# A Nanobody on the Helical Face of a Glyoxalase-like Domain

The target was a bacterial glyoxalase-like domain protein, a member of a widespread fold family that includes metal-dependent enzymes. The binder was a nanobody, a single antibody domain that meets its target mainly through three loops, CDR1 to CDR3. Both chains are numbered sequentially from their first residue.

Target sequence: MASAIHSSRDVIIRTDAWAEAVGFYGTVLGLPVTHRSETLVGFETGSFCLYVEKGPEHGPVFDFLVANVQAEKHRLVAAGCVVIEENAAIPHCYLRDPYGVVFNLGKVPAAC

Starting nanobody: EVQLVESGGGLVQAGGSLRLSCVASGITIRDHAIAWYRQPPGNERDWVATIVGEKTFYADSVKGRFTVSRDNAKNTLYLQMNSLEPEDTATYYCWDLLPDIWGQGTLVTVSS

Predicted starting complex, target first:
């Protein structure tokens, strides 16, 4: 049973109301910031990290870690998932499962 | 260099009013979520109010008595404090989450 998919601690949203969302999570909810850039802010929530990305509204996206993203993408599409967004440069590979959950396929870090 | 400079603090009797100012330089405050915090003597900093975009948020303890506003032409944030109580005695700070910059603070003392 050593080959089970695991999640990272990351959940991603994207919003065009980015500064407002960042202000809300960082002050109204009071979440500590773990990452800052011009387009992405990460917040610590305790059990997961909430990443708020600048851009057209999307999410939430859970992050599942796999050894081979392309192989898992093909396997999961055959099992009924739909690729909804893919970008090699970022990178990300977002799937929607048959039950409406959206998740990223991320590569397991080599040191893990 | 980003700077925030608070002013307008002073001594006021209970039931009175004060308006605090936070003048920003190095950023355009319209594009940032900026918040007021306060630190009562001998205590931790507490969140007071946030303005971001067209939205404002308030801590329950100040709701209905304090109003946060912004003058984009002057790059200045305001906190109008009405119906002041001795429990409002604190050093008031403004904070810009994105660069993680605090002002120097302005002391408000409310006498009974």
């Amino acid at each position: 049973m050593a080959s089970a998919i695991h999640s990272s601690r990351d959940v991603i949203i994207r919003t065009d109301a980015w500064a407002e969302a960042v202000g809300f999570y960082g002050t109204v909810l009071g979440l500590p910031v773990t990452h800052r850039s011009e387009t992405l802010v990460g917040f610590e929530t305790g059990s997961f990290c909430l990443y708020v990305e600048k851009g057209p509204e999307h999410g939430p996206v859970f992050d599942f870690l796999v050894a081979n993203v392309q192989a898992e993408k093909h396997r999961l599409v055959a099992a009924g998932c739909v690729v909804i967004e893919e970008n090699a440069a970022i990178p990300h590979c977002y799937l929607r499962d048959p039950y409406g959950v959206v998740f990223n396929l991320g590569k397991v870090p080599a040191a893990c | 260099e980003v700077q925030l400079v608070e002013s307008g603090g002073g001594l006021v009797q209970a039931g009175g009013s004060l308006r605090l100012s936070c003048v920003a330089s190095g950023i355009t405050i319209r594009d940032h979520a900026i918040a007021w915090y306060r630190q009562p003597p001998g205590n931790e900093r507490d969140w007071v109010a946030t303005i971001v975009g067209e939205k404002t948020f308030y801590a329950d303890s100040v709701k209905g008595r304090f109003t946060v506003s912004r003058d984009n032409a002057k790059n200045t944030l305001y906190l109008q404090m009405n119906s002041l109580e001795p429990e409002d005695t604190a050093t008031y700070y403004c904070w810009d989450l994105l660069p993680d910059i605090w002002g120097q603070g302005t002391l408000v003392t409310v006498s009974s």

The site lay mostly on helical residues of the target: W18, A19, E20, V22, G23, F24, G26, T27 and V28. Strand residues R36 and V41 and loop residue V33 completed it. It was largely nonpolar, with a negative charge at E20 and a positive one at R36.

In the starting model, CDR3 did much of the work. Binder L97 packed against the target's V22, G26 and V33, L98 lay on W18, and the backbones of both hydrogen-bonded to R36. Binder D100 formed a salt bridge with R36, and W95 packed on T27. From CDR2, T50 hydrogen-bonded to T27, V52 covered A19 and E20, and F57 met F24 and V28. Binder A35 and the framework residue W47 added packing around T27.

Every structure here, and every verdict of better, worse or equivalent, is a computed estimate and not a laboratory measurement. Each mutant was built from the running best and compared with it.

## 1. D31Q/G53A/L98Y/D100Q

Mutant D31Q/G53A/L98Y/D100Q, set against the running best, was predicted to be worse, and the starting design stood. Binder L98 had packed on the target's W18, and D100 had paired its negative charge with R36; D31 and G53 had only grazed A19 and E20. The mutant's modelled pose was too uncertain to show what replaced these contacts. Glutamine is uncharged, so D100Q probably gave up the salt bridge, but the four replacements cannot be separated.

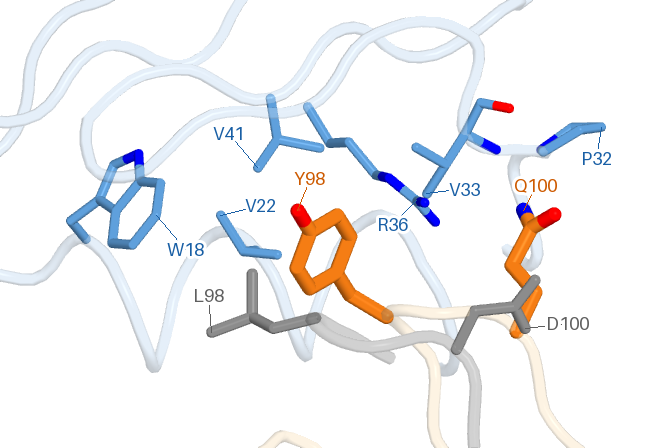
Close-up of L98Y and D100Q with target residues W18, V22, P32, V33, R36 and V41; the old side chains are gray, the new ones orange and the target's residues blue. These views use one predicted model apiece and draw its polar contacts as dashes; the discussion ignores those that don't recur across predictions.

## 2. L98F

Think of L98F as a downgrade to binding, so far as the prediction goes; the starting design was kept. Binder L98 sat in CDR3, packed on the target's W18, with its backbone hydrogen-bonded to R36. No dependable placement emerged for F98. Both side chains are hydrophobic, so greasiness alone does not explain the result; the larger, flat ring may have suited the space less well.

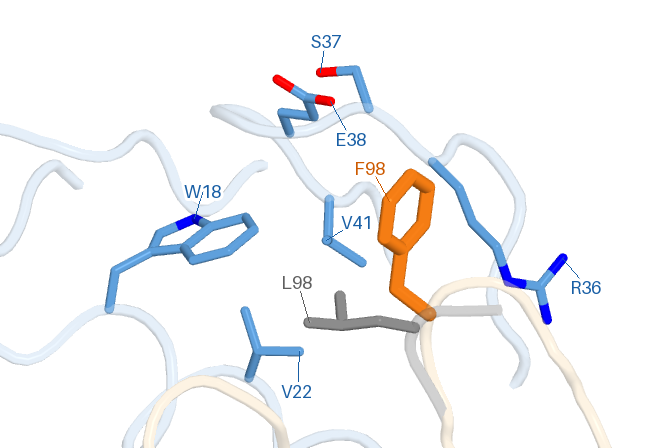
Close-up of L98F with target residues W18, V22, R36, S37, E38 and V41.

## 3. L98T

According to the prediction, L98T made the binder worse at holding the target, and it was not carried forward. The same CDR3 position was now given a smaller, more polar side chain. Threonine offers less hydrophobic surface to the target's W18 than leucine does, which is a likely reason for the loss. The pose was again too unsure to confirm any new contact.

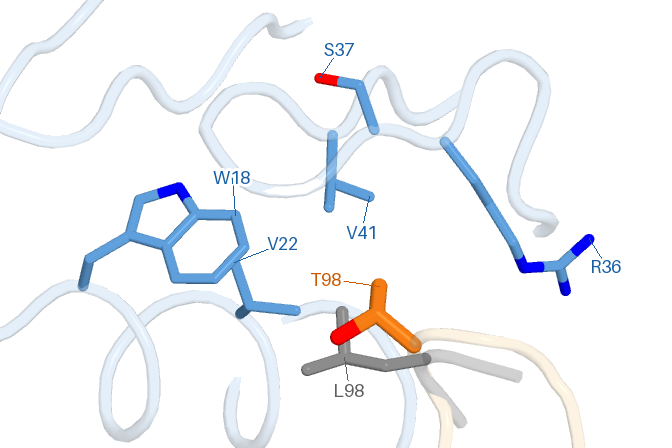
Close-up of L98T with target residues W18, V22, R36, S37 and V41.

## 4. L97K

Mutant L97K against the running best: predicted worse, leaving the starting design in place. Binder L97 had filled a nonpolar patch formed by the target's V22, G26 and V33, while its backbone hydrogen-bonded to R36. Lysine brought a positive charge to that greasy patch, close to the positively charged R36. That mismatch probably counted against it, although the new side chain could not be placed reliably.

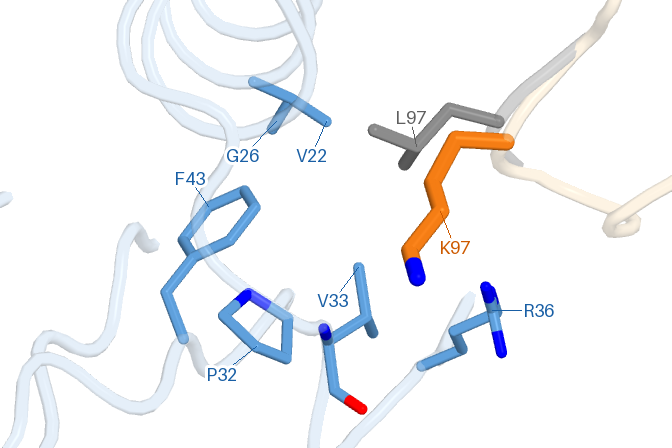
Close-up of L97K, laid onto the earlier design's pose, with target residues V22, G26, P32, V33, R36 and F43.

## 5. F57Y/L98E

The pair F57Y/L98E can be thought of as a predicted downgrade to binding, and the starting design remained the reference. Binder F57, in CDR2, had packed on the target's F24 and V28; L98 had covered W18. Glutamate put a charge where a hydrophobic side chain had been, a plausible cost against W18. F57Y was the milder change, adding a hydroxyl group to the ring, but its share is unknown and neither new residue had a trustworthy position.

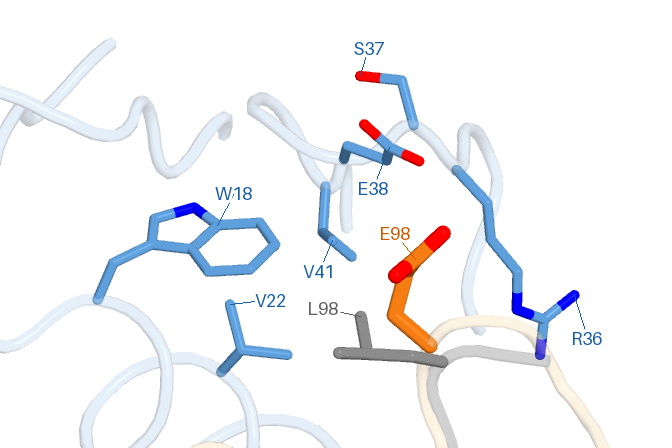
Close-up of L98E with target residues W18, V22, R36, S37, E38 and V41.

## 6. V52I/E54D/L97I/L98F

According to the prediction, V52I/E54D/L97I/L98F made the binder no better or worse at holding the target, so the running best did not change. Here the contacts could be read. Binder I97 kept the target's V22, G26 and V33, added F43, and retained the backbone hydrogen bond to R36. Binder I52 kept E20 but exchanged A19 for F24. F98 left W18 and settled on R36, S37 and E38, while D54 lost the slight touch that E54 had made on E20. Gains and losses may have cancelled out.

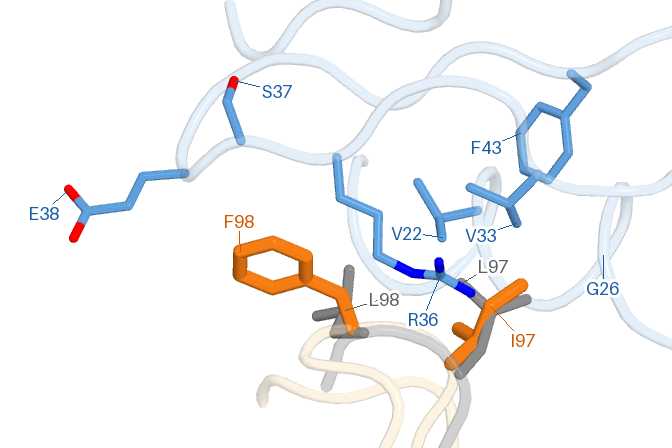
Close-up of L97I and L98F with target residues V22, G26, V33, R36, S37, E38 and F43.

## 7. D31S/F57R/L98P/D100L

Mutant D31S/F57R/L98P/D100L, measured against the running best, came out worse by prediction and was set aside. It altered three established contacts: F57 on the target's F24 and V28, L98 on W18, and the D100 salt bridge with R36. D31 had contributed only a slight touch on A19. Leucine at position 100 cannot carry the charge that R36 had been paired with, which may have been part of the cost. The uncertain pose allowed no finer division of blame.

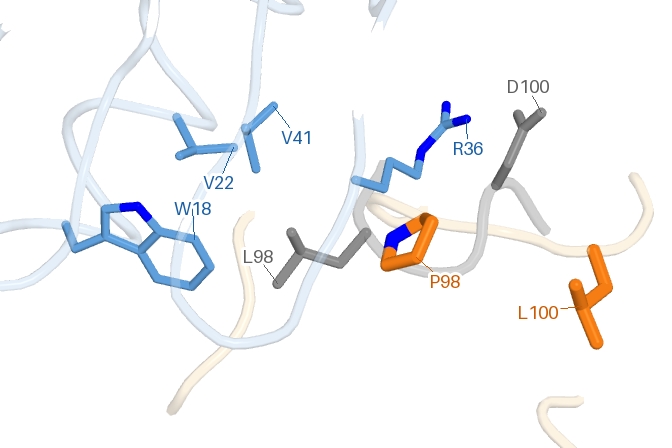
Close-up of L98P and D100L, laid onto the earlier design's pose, with target residues W18, V22, R36 and V41.

## 8. R30E/A33V

Think of R30E/A33V as an upgrade to binding, on the computed evidence; it became the running best. Binder A33, in CDR1, had only brushed the target's A19 and G23, whereas V33 packed firmly on both. Valine's larger nonpolar side chain probably filled space that alanine had left open. Position 30 had no lasting contact before or after its charge was reversed, so any contribution from R30E is unexplained. Elsewhere, L97 lost its packing on G26. The two replacements were not tested apart.

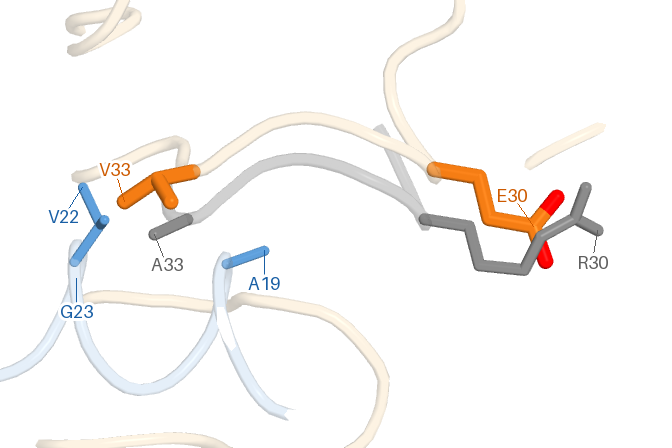
Close-up of A33V and R30E with target residues A19, V22 and G23.

## 9. F57W

According to the prediction, F57W made the binder better at holding the target, and it was carried forward as the new running best. This was a single replacement, so the gain belongs to it. Binder F57 had packed on the target's F24 and V28; W57 kept both and extended onto E20 and G23. Tryptophan's larger aromatic surface is the likely reason.

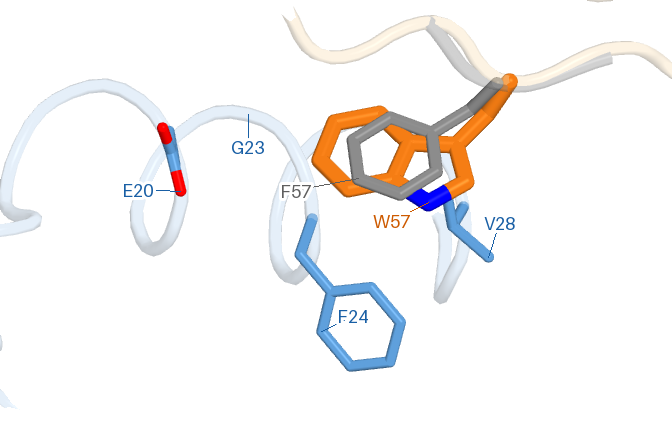
Close-up of F57W with target residues E20, G23, F24 and V28.

## 10. L98F

Mutant L98F, now compared with the improved running best, was again predicted to be worse, and it was dropped. In this background, binder L98 only skimmed the target's W18, R36, S37 and V41. F98 packed more definitely on R36 but lost the lighter touches on the others. Phenylalanine's bulk may have concentrated contact in one place at the expense of the rest, though the contacts explain the result only in part.

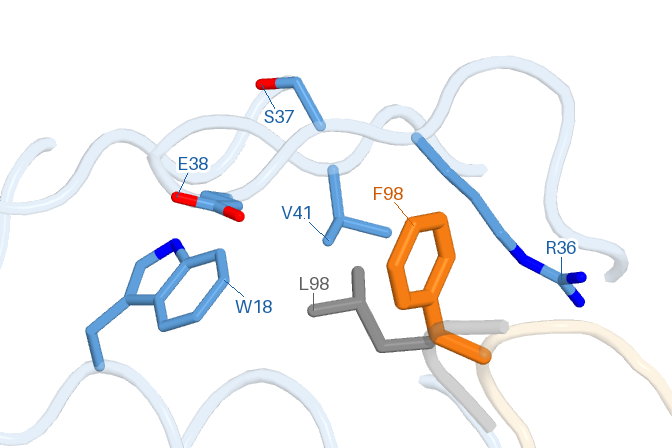
Close-up of L98F with target residues W18, R36, S37, E38 and V41.

## 11. T28L

Think of T28L as a neutral edit for binding, as modelled; the running best stayed as it was. Binder position 28, in CDR1, had no lasting contact with the target as threonine and gained none as leucine. With nothing nearby to meet, the switch from a polar to a hydrophobic side chain had little to act on.

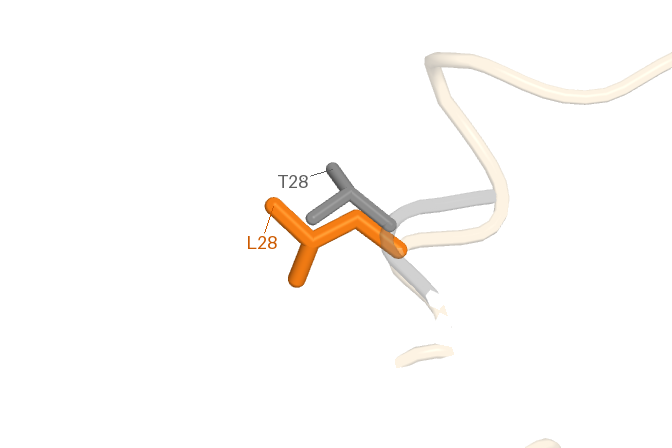
Close-up of T28L; no target residue is close enough to be drawn.

## 12. D31S/L97P/L98V/D100I

According to the prediction, D31S/L97P/L98V/D100I made the binder far worse at holding the target, and the running best was retained. Three of the four replacements fell in CDR3. They affected L97's packing on the target's V22 and V33, L98's light touches around W18 and R36, and D100's salt bridge with R36. Isoleucine has no charge to offer R36, one probable source of loss. D31 had no steady contact to lose, and the mutant's own contacts could not be trusted.

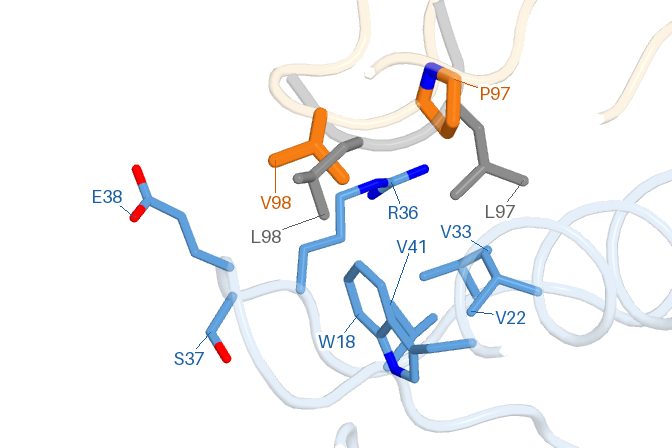
Close-up of L97P and L98V, laid onto the earlier design's pose, with target residues W18, V22, V33, R36, S37, E38 and V41.

## 13. T28L/I34L/E54G/P99T

Mutant T28L/I34L/E54G/P99T against the running best: predicted better, and adopted as the new running best. None of the four positions had held a steady contact with the target. Afterwards only G54, in CDR2, came near, lightly touching E20. Removing the binder's negative charge close to the negative E20 may have helped, but this was not isolated. T28L had been neutral alone, and the contacts do not show what I34L or P99T did.

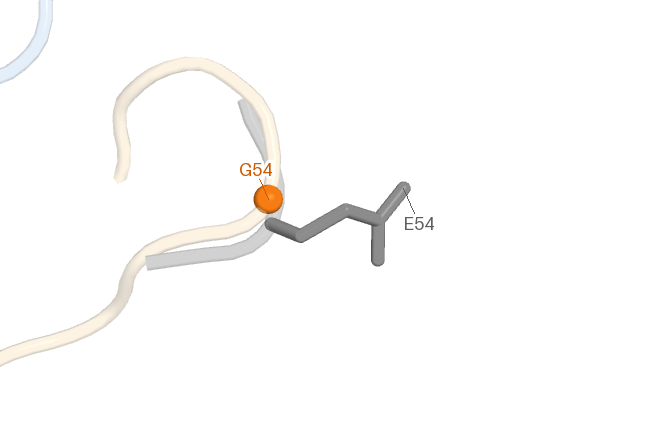
Close-up of E54G; no target residue is close enough to be drawn.

## 14. L97K

Think of L97K as a severe downgrade to binding in this background, as predicted; it was rejected. Binder L97 once more packed on the target's V22, G26 and V33, with its backbone hydrogen-bonded to R36. As before, lysine's charge was probably a poor match for the nonpolar patch. No reliable arrangement was found for it.

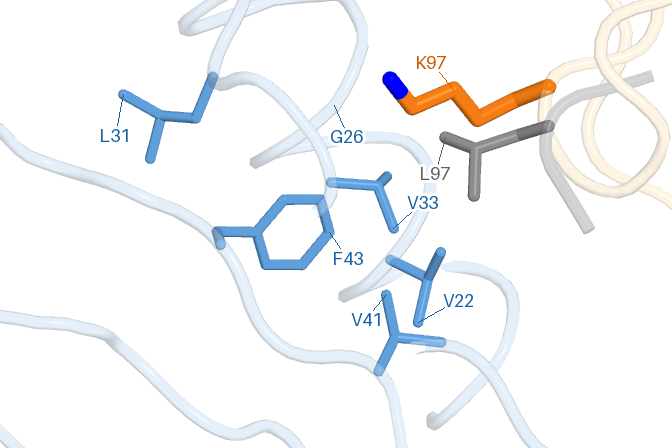
Close-up of L97K with target residues V22, G26, L31, V33, V41 and F43.

## 15. L97S/L98M

According to the prediction, L97S/L98M made the binder far worse at holding the target, and the running best held its place. Binder M98 still packed on the target's W18. S97 kept the backbone hydrogen bond to R36 but lost all packing on V22, G26 and V33, as expected of a small, polar side chain. D100 also stopped packing on R36. The lost hydrophobic contact at position 97 probably mattered, though the pair was tested only together.

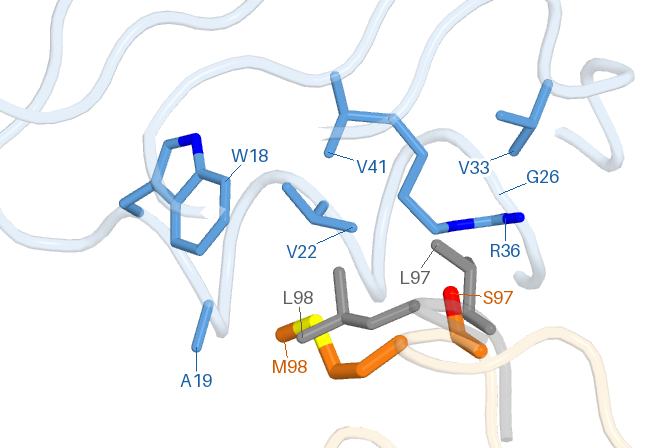
Close-up of L97S and L98M with target residues W18, A19, V22, G26, V33, R36 and V41.

## 16. L97V/L98R

Mutant L97V/L98R, placed beside the running best, was predicted to be far worse and went no further. Some contacts appeared favorable: binder R98 packed on the target's W18, hydrogen-bonded to R36 through its backbone and formed a salt bridge with E38, while W95 gained packing on T27. V97 kept V22 and the backbone hydrogen bond to R36 but lost G26 and V33. Valine's smaller side chain may explain that loss; the contacts do not fully account for so large a drop.

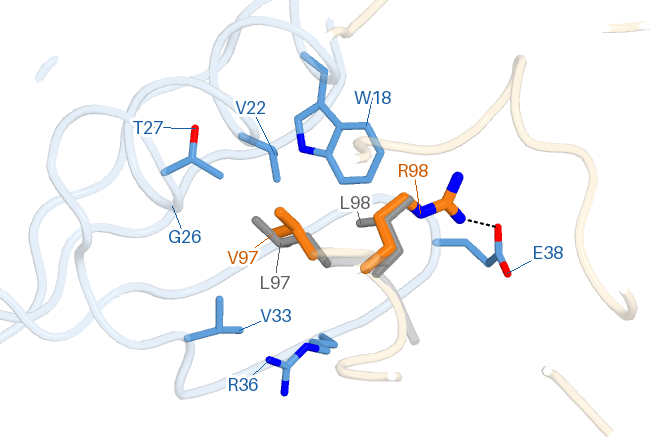
Close-up of L97V and L98R with target residues W18, V22, G26, T27, V33, R36 and E38.

## 17. V33H/A35T/V52K/W57S

Think of V33H/A35T/V52K/W57S as a large downgrade to binding, according to the model; the running best was unchanged. The binder's V33 had packed on the target's A19 and G23, V52 on A19 and E20, and W57 on E20, G23, F24 and V28; A35 had only touched T27. Serine is far smaller than tryptophan and not aromatic, so W57S probably sacrificed much of that surface. The unsettled pose left the four effects entangled.

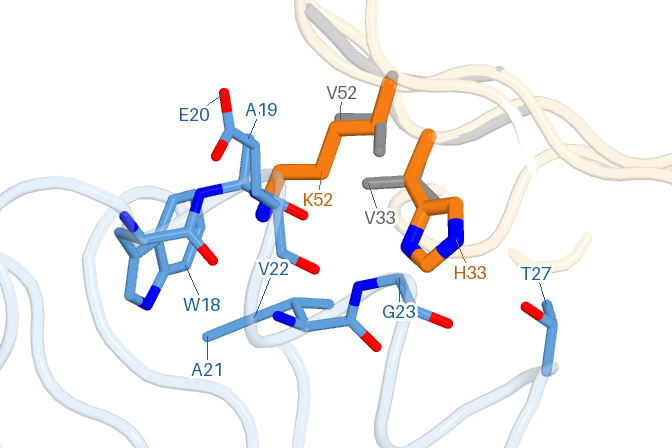
Close-up of V33H and V52K, laid onto the earlier design's pose, with target residues W18, A19, E20, A21, V22, G23 and T27.

## The overall best design

The best design was the mutant from section 13, predicted to be far better than the start. It combined T28L, R30E, A33V, I34L, E54G, F57W and P99T. Confidence in its modelled interface was moderate, and whether it binds in reality is unknown.

Best nanobody: EVQLVESGGGLVQAGGSLRLSCVASGILIEDHVLAWYRQPPGNERDWVATIVGGKTWYADSVKGRFTVSRDNAKNTLYLQMNSLEPEDTATYYCWDLLTDIWGQGTLVTVSS

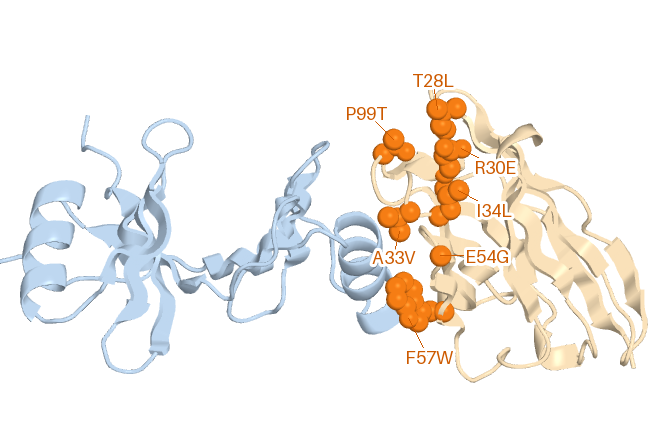
The whole final complex, with the target in pale blue, the binder in pale orange and the side chains that differ from the start as orange spheres.

## What this target wants from a binder

The predictions favored a hydrophobic surface against the target's helices, anchored by a negative charge at R36.

Binder position 97 wanted a sizeable nonpolar side chain for V22, G26 and V33. Leucine served best, and isoleucine was tolerated within a neutral group. Lysine failed twice alone. Serine and valine kept the backbone hydrogen bond to R36 yet belonged to far weaker pairs, so that bond did not appear sufficient.

Position 98 favored leucine, near W18. Phenylalanine lost twice alone and threonine once; phenylalanine was tolerated only in the neutral group. Other substitutes appeared only in losing combinations.

Position 57 rewarded a broad aromatic side chain, with tryptophan the clearest single gain. Position 33 suited valine against A19 and G23, though that gain was shared with R30E. At position 52, valine or isoleucine was compatible with the site, while lysine was seen only in a losing group.

Position 100 should probably stay aspartate, since each uncharged substitute there came in a losing combination. T50, hydrogen-bonded to T27, and W47, packed on T27 and V28, were never varied and are sensible to keep.

Best avoided, on these predictions, are charged or small polar side chains in the V22, G26 and V33 patch, and the loss of negative charge opposite R36. Glycine at position 54, beside E20, is worth considering, but its benefit was never separated from its companions.